Interviewer: The target is a Streptomyces NUDIX hydrolase and the binder is a nanobody, with residues numbered sequentially along each chain.

Target: MSPALQRPVVCILAVRPHGAEGAKVLLQQRTKAKDDTPYNGYLELPQGKVNRNESLTQAAHRELAEETGLTIRRFLVGGEQTYRSVAETSVLATSQPFVCVSDPLQNHIGLCVVVEVSGNLLVTKEASGHRWYSPGELEAVIAMNRLFPLNVPMVRRFLDTSPETEDTWRS

Starting design: QVQLVESGGGLVQAGGSLRLSCAASGIELYDSLSAWYRQDPGKQRALVARISRFFMVKYDDSVKGRFTISRDNAKNTVHLQMNSLKPEDTAVYYCNARSLVTGEQYWGQGTQVTVSS

This is the structural model for those sequences.
């Protein structure tokens, strides 16, 4: 086999409102059956590889449904525009992900989208330990080194985004 | 053209609750920074609560634990649930939105909240 080229991994930052404390983000537990030893048991965003013949957002829809049973109601970041080429030999999809995170030592390239979701979590064999985390809980998960490394910059960027930050950083 | 229309204000006794609503047209709130401000006679508008496109929130200290800002992206509305109201919460409340697409800021006409002792 030639040297493996990594497929892009879509990482799904699913958010929902949470009363007076603001947003919560969905995390799941990496399972022992597939383990990447040292990260077995770590928390992660729902995520998976982008397959042949699908766009980044199509992969996001598929992976979220497969791992959680949830449906994407809306892309807050990373939604697509679709264009067909004049000769109809291409269908082009453009997306602006929330962040692209490369890990050259692990050969991971993560493309993060931020989504609003609907539906109820399913009990599945594919992923376990689904839970909605508040910003404070996310800070703690990162501080305890319990979040899958690829997702740390994604969740960190989310946590660093505030109403004041959105209002002032555009200078 | 952008319109923000507030409703839900009125007269309430201390300890009571009100729910303010702001319906937006001409702007998508899921792509906006939304807020509620209050104005006392003779003063400038002061921030009460703010919510980002990601539902991250910030409150003025005087209302923490009593007020909750929320946004319904499907209905294109932003709300302020006001519980445990005090006479000092009496003011005109304004809906505000800043488009993250254009940077433009928009204001509603305001709704009066009056809390009697």
């Amino acid at each position: 086999m030639s040297p493996a080229l990594q497929r892009p991994v879509v990482c799904i930052l699913a958010v929902r409102p949470h009363g007076a404390e603001g947003a919560k983000v969905l995390l799941q537990q990496r399972t022992k059956a597939k383990d990447d030893t040292p990260y077995n048991g770590y928390l992660e965003l729902p995520q998976g590889k982008v397959n042949r013949n699908e766009s980044l957002t199509q992969a996001a829809h598929r992976e979220l449904a497969e791992e959680t049973g949830l449906t994407i109601r809306r892309f807050l970041v990373g939604g697509e525009q679709t264009y067909r080429s004049v000769a109809e030999t291409s269908v082009l999809a453009t997306s602006q992900p929330f962040v692209c995170v490369s890990d050259p030592l692990q050969n991971h390239i993560g493309l993060c989208v931020v989504v609003e979701v609907s539906g109820n979590l399913l009990v599945t064999k594919e992923a376990s330990g689904h839970r909605w985390y508040s910003p404070g809980e996310l800070e703690a998960v990162i501080a305890m080194n319990r979040l899958f490394p690829l997702n740390v910059p994604m969740v960190r960027r989310f946590l660093d985004t505030s109403p004041e930050t959105e209002d002032t950083w555009r200078s | 053209q952008v319109q923000l229309v507030e409703s839900g204000g009125g007269l309430v006794q201390a300890g009571g609750s009100l729910r303010l609503s702001c319906a937006a047209s001409g702007i998508e709130l899921y792509d906006s920074l939304s807020a509620w401000y209050r104005q006392d006679p003779g003063k400038q508008r002061a921030l009460v609560a703010r919510i980002s496109r990601f539902f991250m929130v910030k409150y003025d200290d005087s209302v923490k634990g009593r007020f909750t800002i929320s946004r319904d992206n499907a209905k294109n509305t932003v709300h302020l649930q006001m519980n445990s109201l005090k006479p000092e919460d009496t003011a005109v409340y304004y809906c505000n939105a800043r488009s993250l697409v254009t940077g433009e800021q928009y204001w509603g006409q305001g709704t009066q909240v009056t809390v009697s002792s």

How does the design sit?

Designer: Mostly on CDR2. Its F54 lies against the target's L76, V77, F98, V114, F158 and T161, while F55 forms a backbone hydrogen bond with target A23. Binder R50 and R98 form salt bridges with target D167, and binder R53 with target E166. All structures and outcomes here are computed, and none has been measured.

Interviewer: Round one combines Y30F, L33M, S52D and F54M. What happens?

Designer: The set is computed to be unfavorable, so the start remains the current lead. F30 keeps tyrosine's contact with target R74, and D52 rests on target P163. But M33 gives up target P163 and D167, and M54 no longer reaches target L76 or V77. Lost packing may be the cost, though no mutation is isolated.

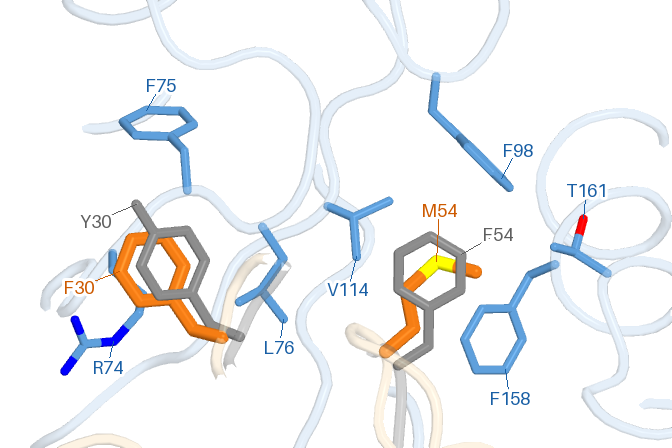
F54M and Y30F near target R74, L76 and F158, with old side chains gray, new ones orange and target residues blue. Here and below, any dashes link polar atoms that lie close in one sampled model; only those that persist from model to model count as bonds in the text.

Interviewer: What about Y30M, L33F, F54R and L100V?

Designer: Together they are computed to be strongly unfavorable, with no reliable binding pose. The old residues touch target R74, P163, E166 and the hydrophobic patch around V114. Putting a charged arginine into that patch is a plausible culprit.

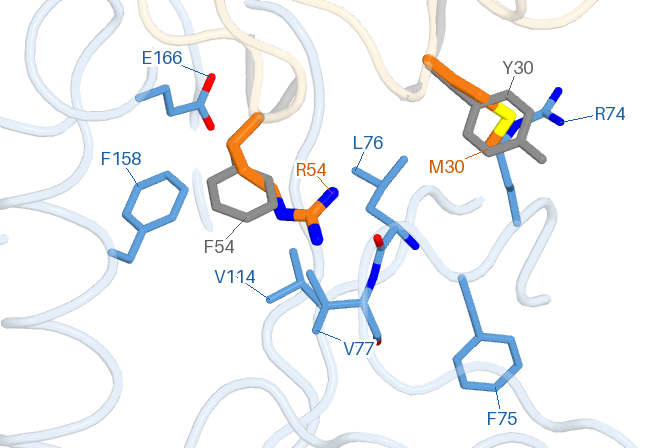
F54R and Y30M laid onto the earlier design's pose, near target R74, L76 and F158.

Interviewer: Round three pairs L33T with V101R.

Designer: That pair is computed to be favorable and becomes the current lead. In CDR1, L33 packs against target P163 and D167, whereas the smaller, polar T33 only grazes P163 and E166. Position 101 in CDR3 has no lasting target contact either way. The contacts don't explain the gain.

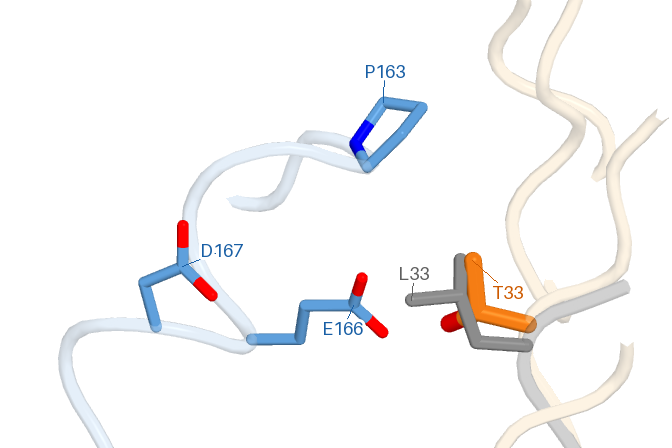
L33T beside target P163, E166 and D167.

Interviewer: And F54E, M56D, K58N and R98H?

Designer: The result is computed to be strongly unfavorable, and no dependable pose emerges. Acids replace the binder's hydrophobic F54 and M56, both of which touch target F158. The lysine that pairs with target E164 goes too, as does an arginine skimming target E166. Several of these losses could matter.

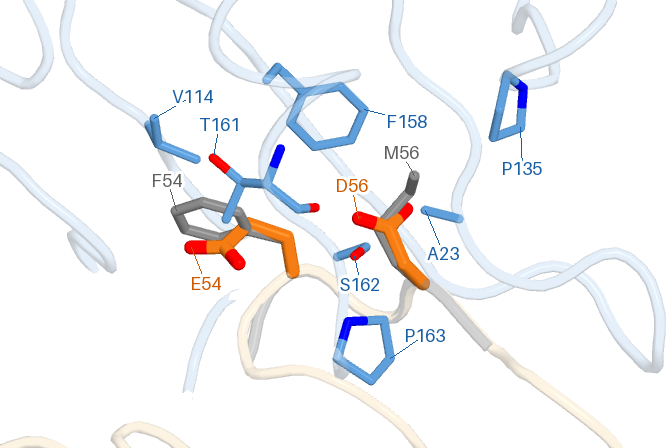
F54E and M56D laid onto the earlier design's pose, near target V114, P135 and F158.

Interviewer: How does S52N fare alone?

Designer: It is computed to be favorable and joins the current lead. Serine in this CDR2 position rests on target P163, while asparagine lightly brushes T161, S162 and P163. A longer, neutral polar group may suit that stretch, but no new hydrogen bond appears and binder M56 loses target P135, so the reason is uncertain.

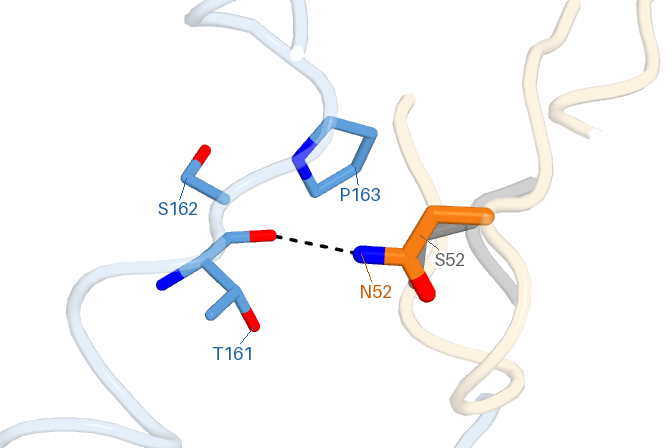
S52N beside target T161, S162 and P163.

Interviewer: Round six brings M56D, V57N, Y59H and L100Y.

Designer: These are computed to be strongly unfavorable. D56 gives up methionine's packing on target F158, and Y100 loses leucine's contact with target D167. N57 trades packing on target G22 for a hydrogen bond to the G19 backbone, while H59 and other binder residues meet target W169. The binder seems to shift, and its new contacts apparently don't repay the lost ones.

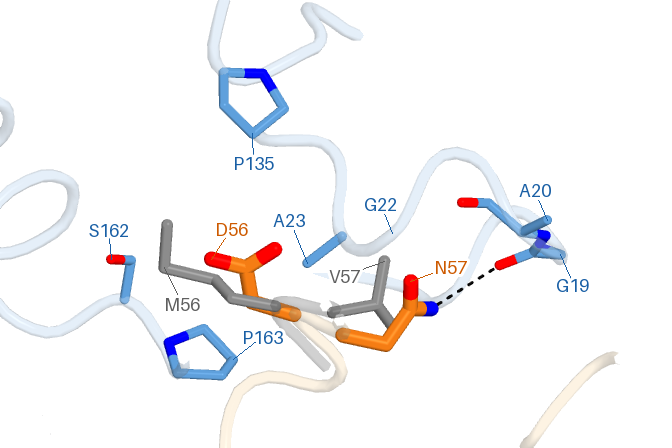
M56D and V57N near target G19, G22, A23 and P163.

Interviewer: What does S99P do?

Designer: It is computed to be about neutral and isn't kept. Neither serine nor proline holds a steady target contact from this CDR3 position. Binder M56 regains target P135, without evident benefit.

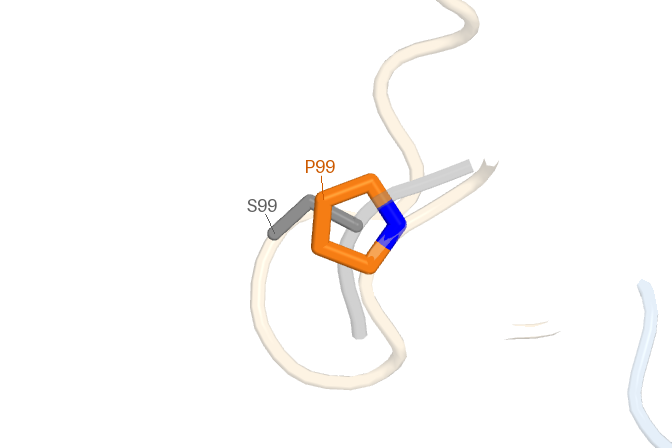
S99P, with no target residue close enough to draw.

Interviewer: Next come N52K, F54P, L100A and G103K.

Designer: That combination is computed to be strongly unfavorable, leaving no trustworthy pose. Proline removes the ring at binder position 54 and constrains the CDR2 backbone, which could be enough. But the asparagine near target S162 and the leucine on target D167 also change, as does a glycine with no steady contact.

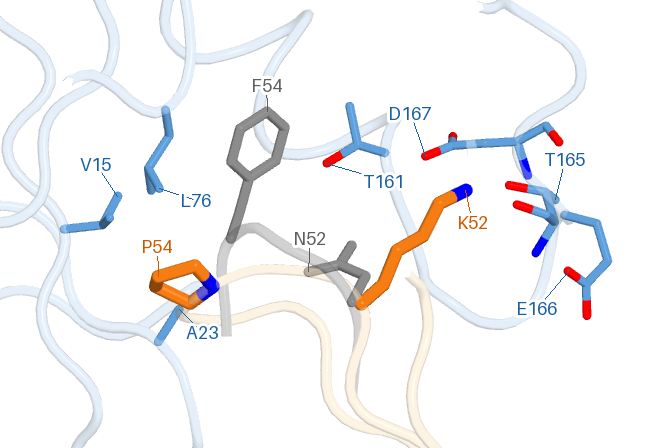
F54P and N52K laid onto the earlier design's pose, near target L76, T161 and E166.

Interviewer: And F54E by itself?

Designer: Even alone it is computed to be strongly unfavorable, with no credible pose. Phenylalanine covers largely nonpolar side chains from the target's strands and a neighboring helix. Glutamate there would probably have to shed water without finding a charged partner.

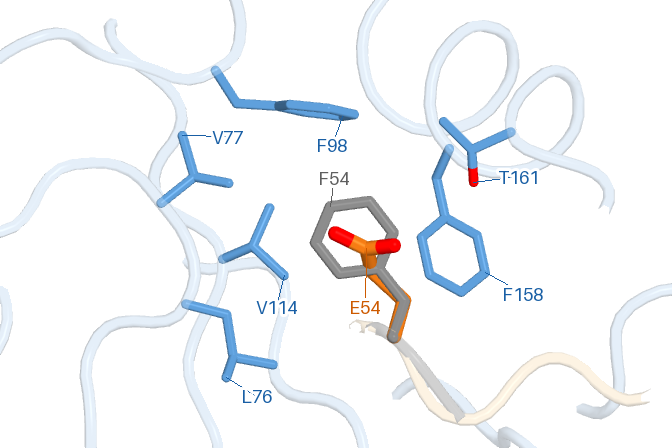
F54E laid onto the earlier design's pose, among target L76, V77, F98, V114 and F158.

Interviewer: Round ten is D31Q.

Designer: This one is computed to make little difference, so the current lead stays. Aspartate has no stable target contact, while the longer glutamine reaches from CDR1 to hydrogen-bond with the target's L76 backbone. Binder N73 also picks up target R74. An added hydrogen bond needn't help, perhaps because it replaces one with water.

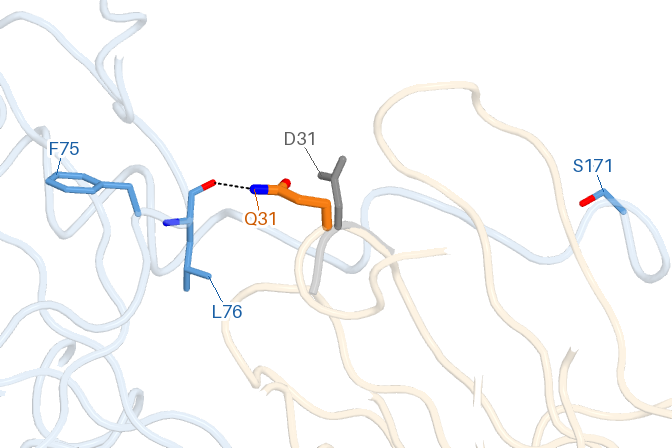
D31Q near target F75 and L76.

Interviewer: What follows from F54V, F55H, L100F and R101Q?

Designer: The group is computed to be strongly unfavorable and has no convincing pose. Valine is much shorter than F54, and histidine is more polar than F55, which lies on target V15, P17, A23 and E116. Changing both rings may undo the grip of CDR2, although the CDR3 mutations can't be cleared of blame.

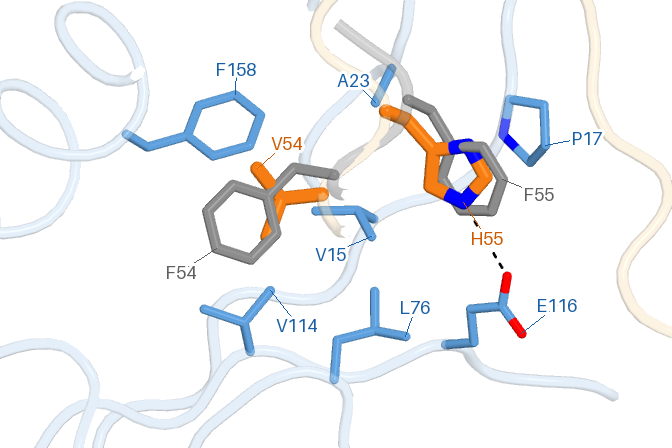
F54V and F55H near target V15, P17, A23, V114 and F158.

Interviewer: Round twelve combines D31Q, M56L, V57L and L100V.

Designer: Together they are computed to be favorable, and all enter the current lead. Q31 again bonds to the target's L76 backbone. L56 keeps target F158 and exchanges P163 for A23, L57 stays on target G22, and V100 lets go of target D167. The leucines may fit more snugly. Since D31Q alone is about neutral, the gain probably needs at least one of the other mutations.

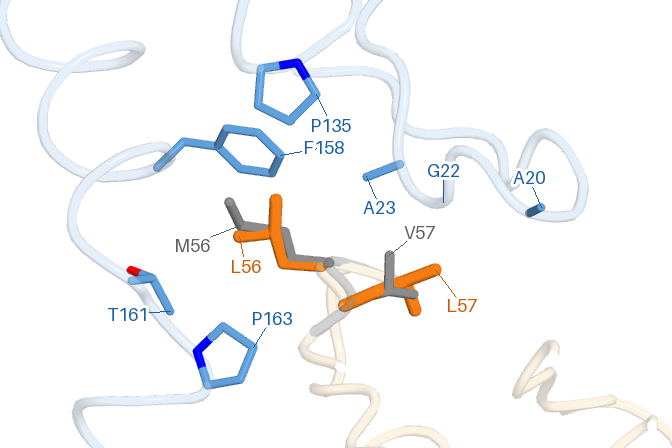
M56L and V57L near target G22, A23, F158 and P163.

Interviewer: How about F54L?

Designer: Leucine there is computed to be unfavorable. It keeps target F98, V114, F158 and T161 but, like methionine earlier, misses L76 and V77. Binder L56 also loses target A23. Hydrophobicity seems to preserve the pose, while spanning the patch appears to need the ring's reach.

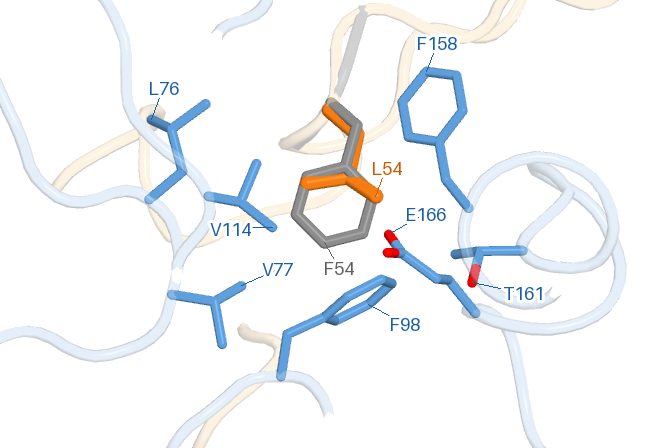
F54L among target L76, V77, F98, V114 and F158.

Interviewer: And F54K?

Designer: It is computed to be strongly unfavorable, and no pose can be assigned with confidence. Lysine offers a hydrocarbon stem, but its tip is charged. Taken with glutamate, this suggests that the patch phenylalanine covers tolerates neither sign of charge.

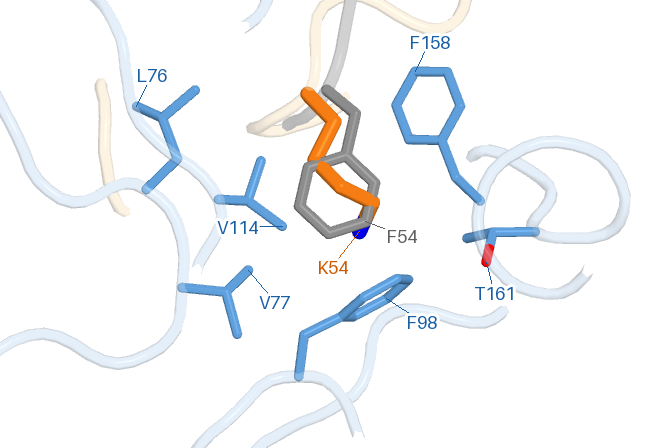
F54K near target L76, V77, F98, V114 and F158.

Interviewer: Round fifteen pairs Y30L with K58A.

Designer: The pair is computed to be unfavorable and is dropped. L30 still touches target R74, and A58 still touches target P163 and E164, but the salt bridge to E164 is gone. That loss may explain it, as may removing tyrosine's ring from beside an arginine.

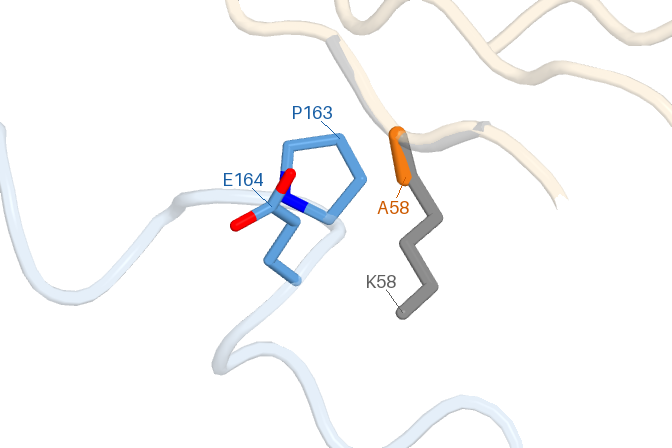
K58A beside target P163 and E164.

Interviewer: Which design is best overall?

Designer: The lead from round twelve, carrying D31Q, L33T, S52N, M56L, V57L, L100V and V101R. It is computed to be far more favorable than the start, with a confidently predicted interface.

Final design: QVQLVESGGGLVQAGGSLRLSCAASGIELYQSTSAWYRQDPGKQRALVARINRFFLLKYDDSVKGRFTISRDNAKNTVHLQMNSLKPEDTAVYYCNARSVRTGEQYWGQGTQVTVSS

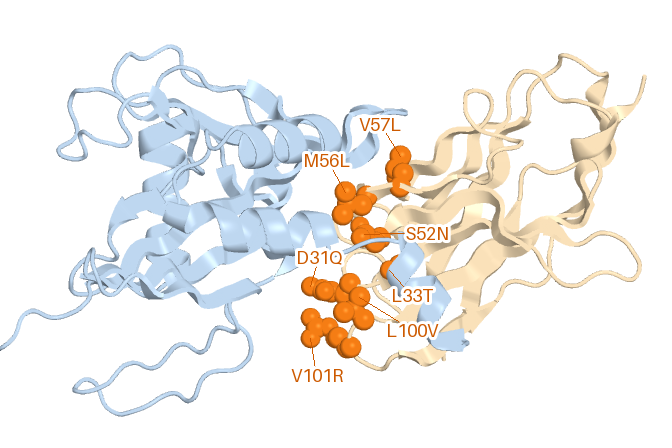
The whole final complex, with the target pale blue, the binder pale orange and side chains that differ from the start as orange spheres.

Interviewer: So what does this target want from a binder?

Designer: The predictions favor a hydrophobic CDR2, above all phenylalanine at 54, spanning the target's patch from L76 and V77 to F158. Beside it, the best design has F55 on target P17 and A23, and leucines at 56 and 57 against target A23, F158 and G22. Asparagine is preferred to serine at binder position 52. Around that core, binder R50 and K58 pair with target D167 and E164, and binder Y30 lies on target R74, though none of these is tested alone.

The predictions argue most clearly against a charge or a smaller side chain at binder position 54. More tentatively, they discourage an acid at 56 and removing the positive charge at 58.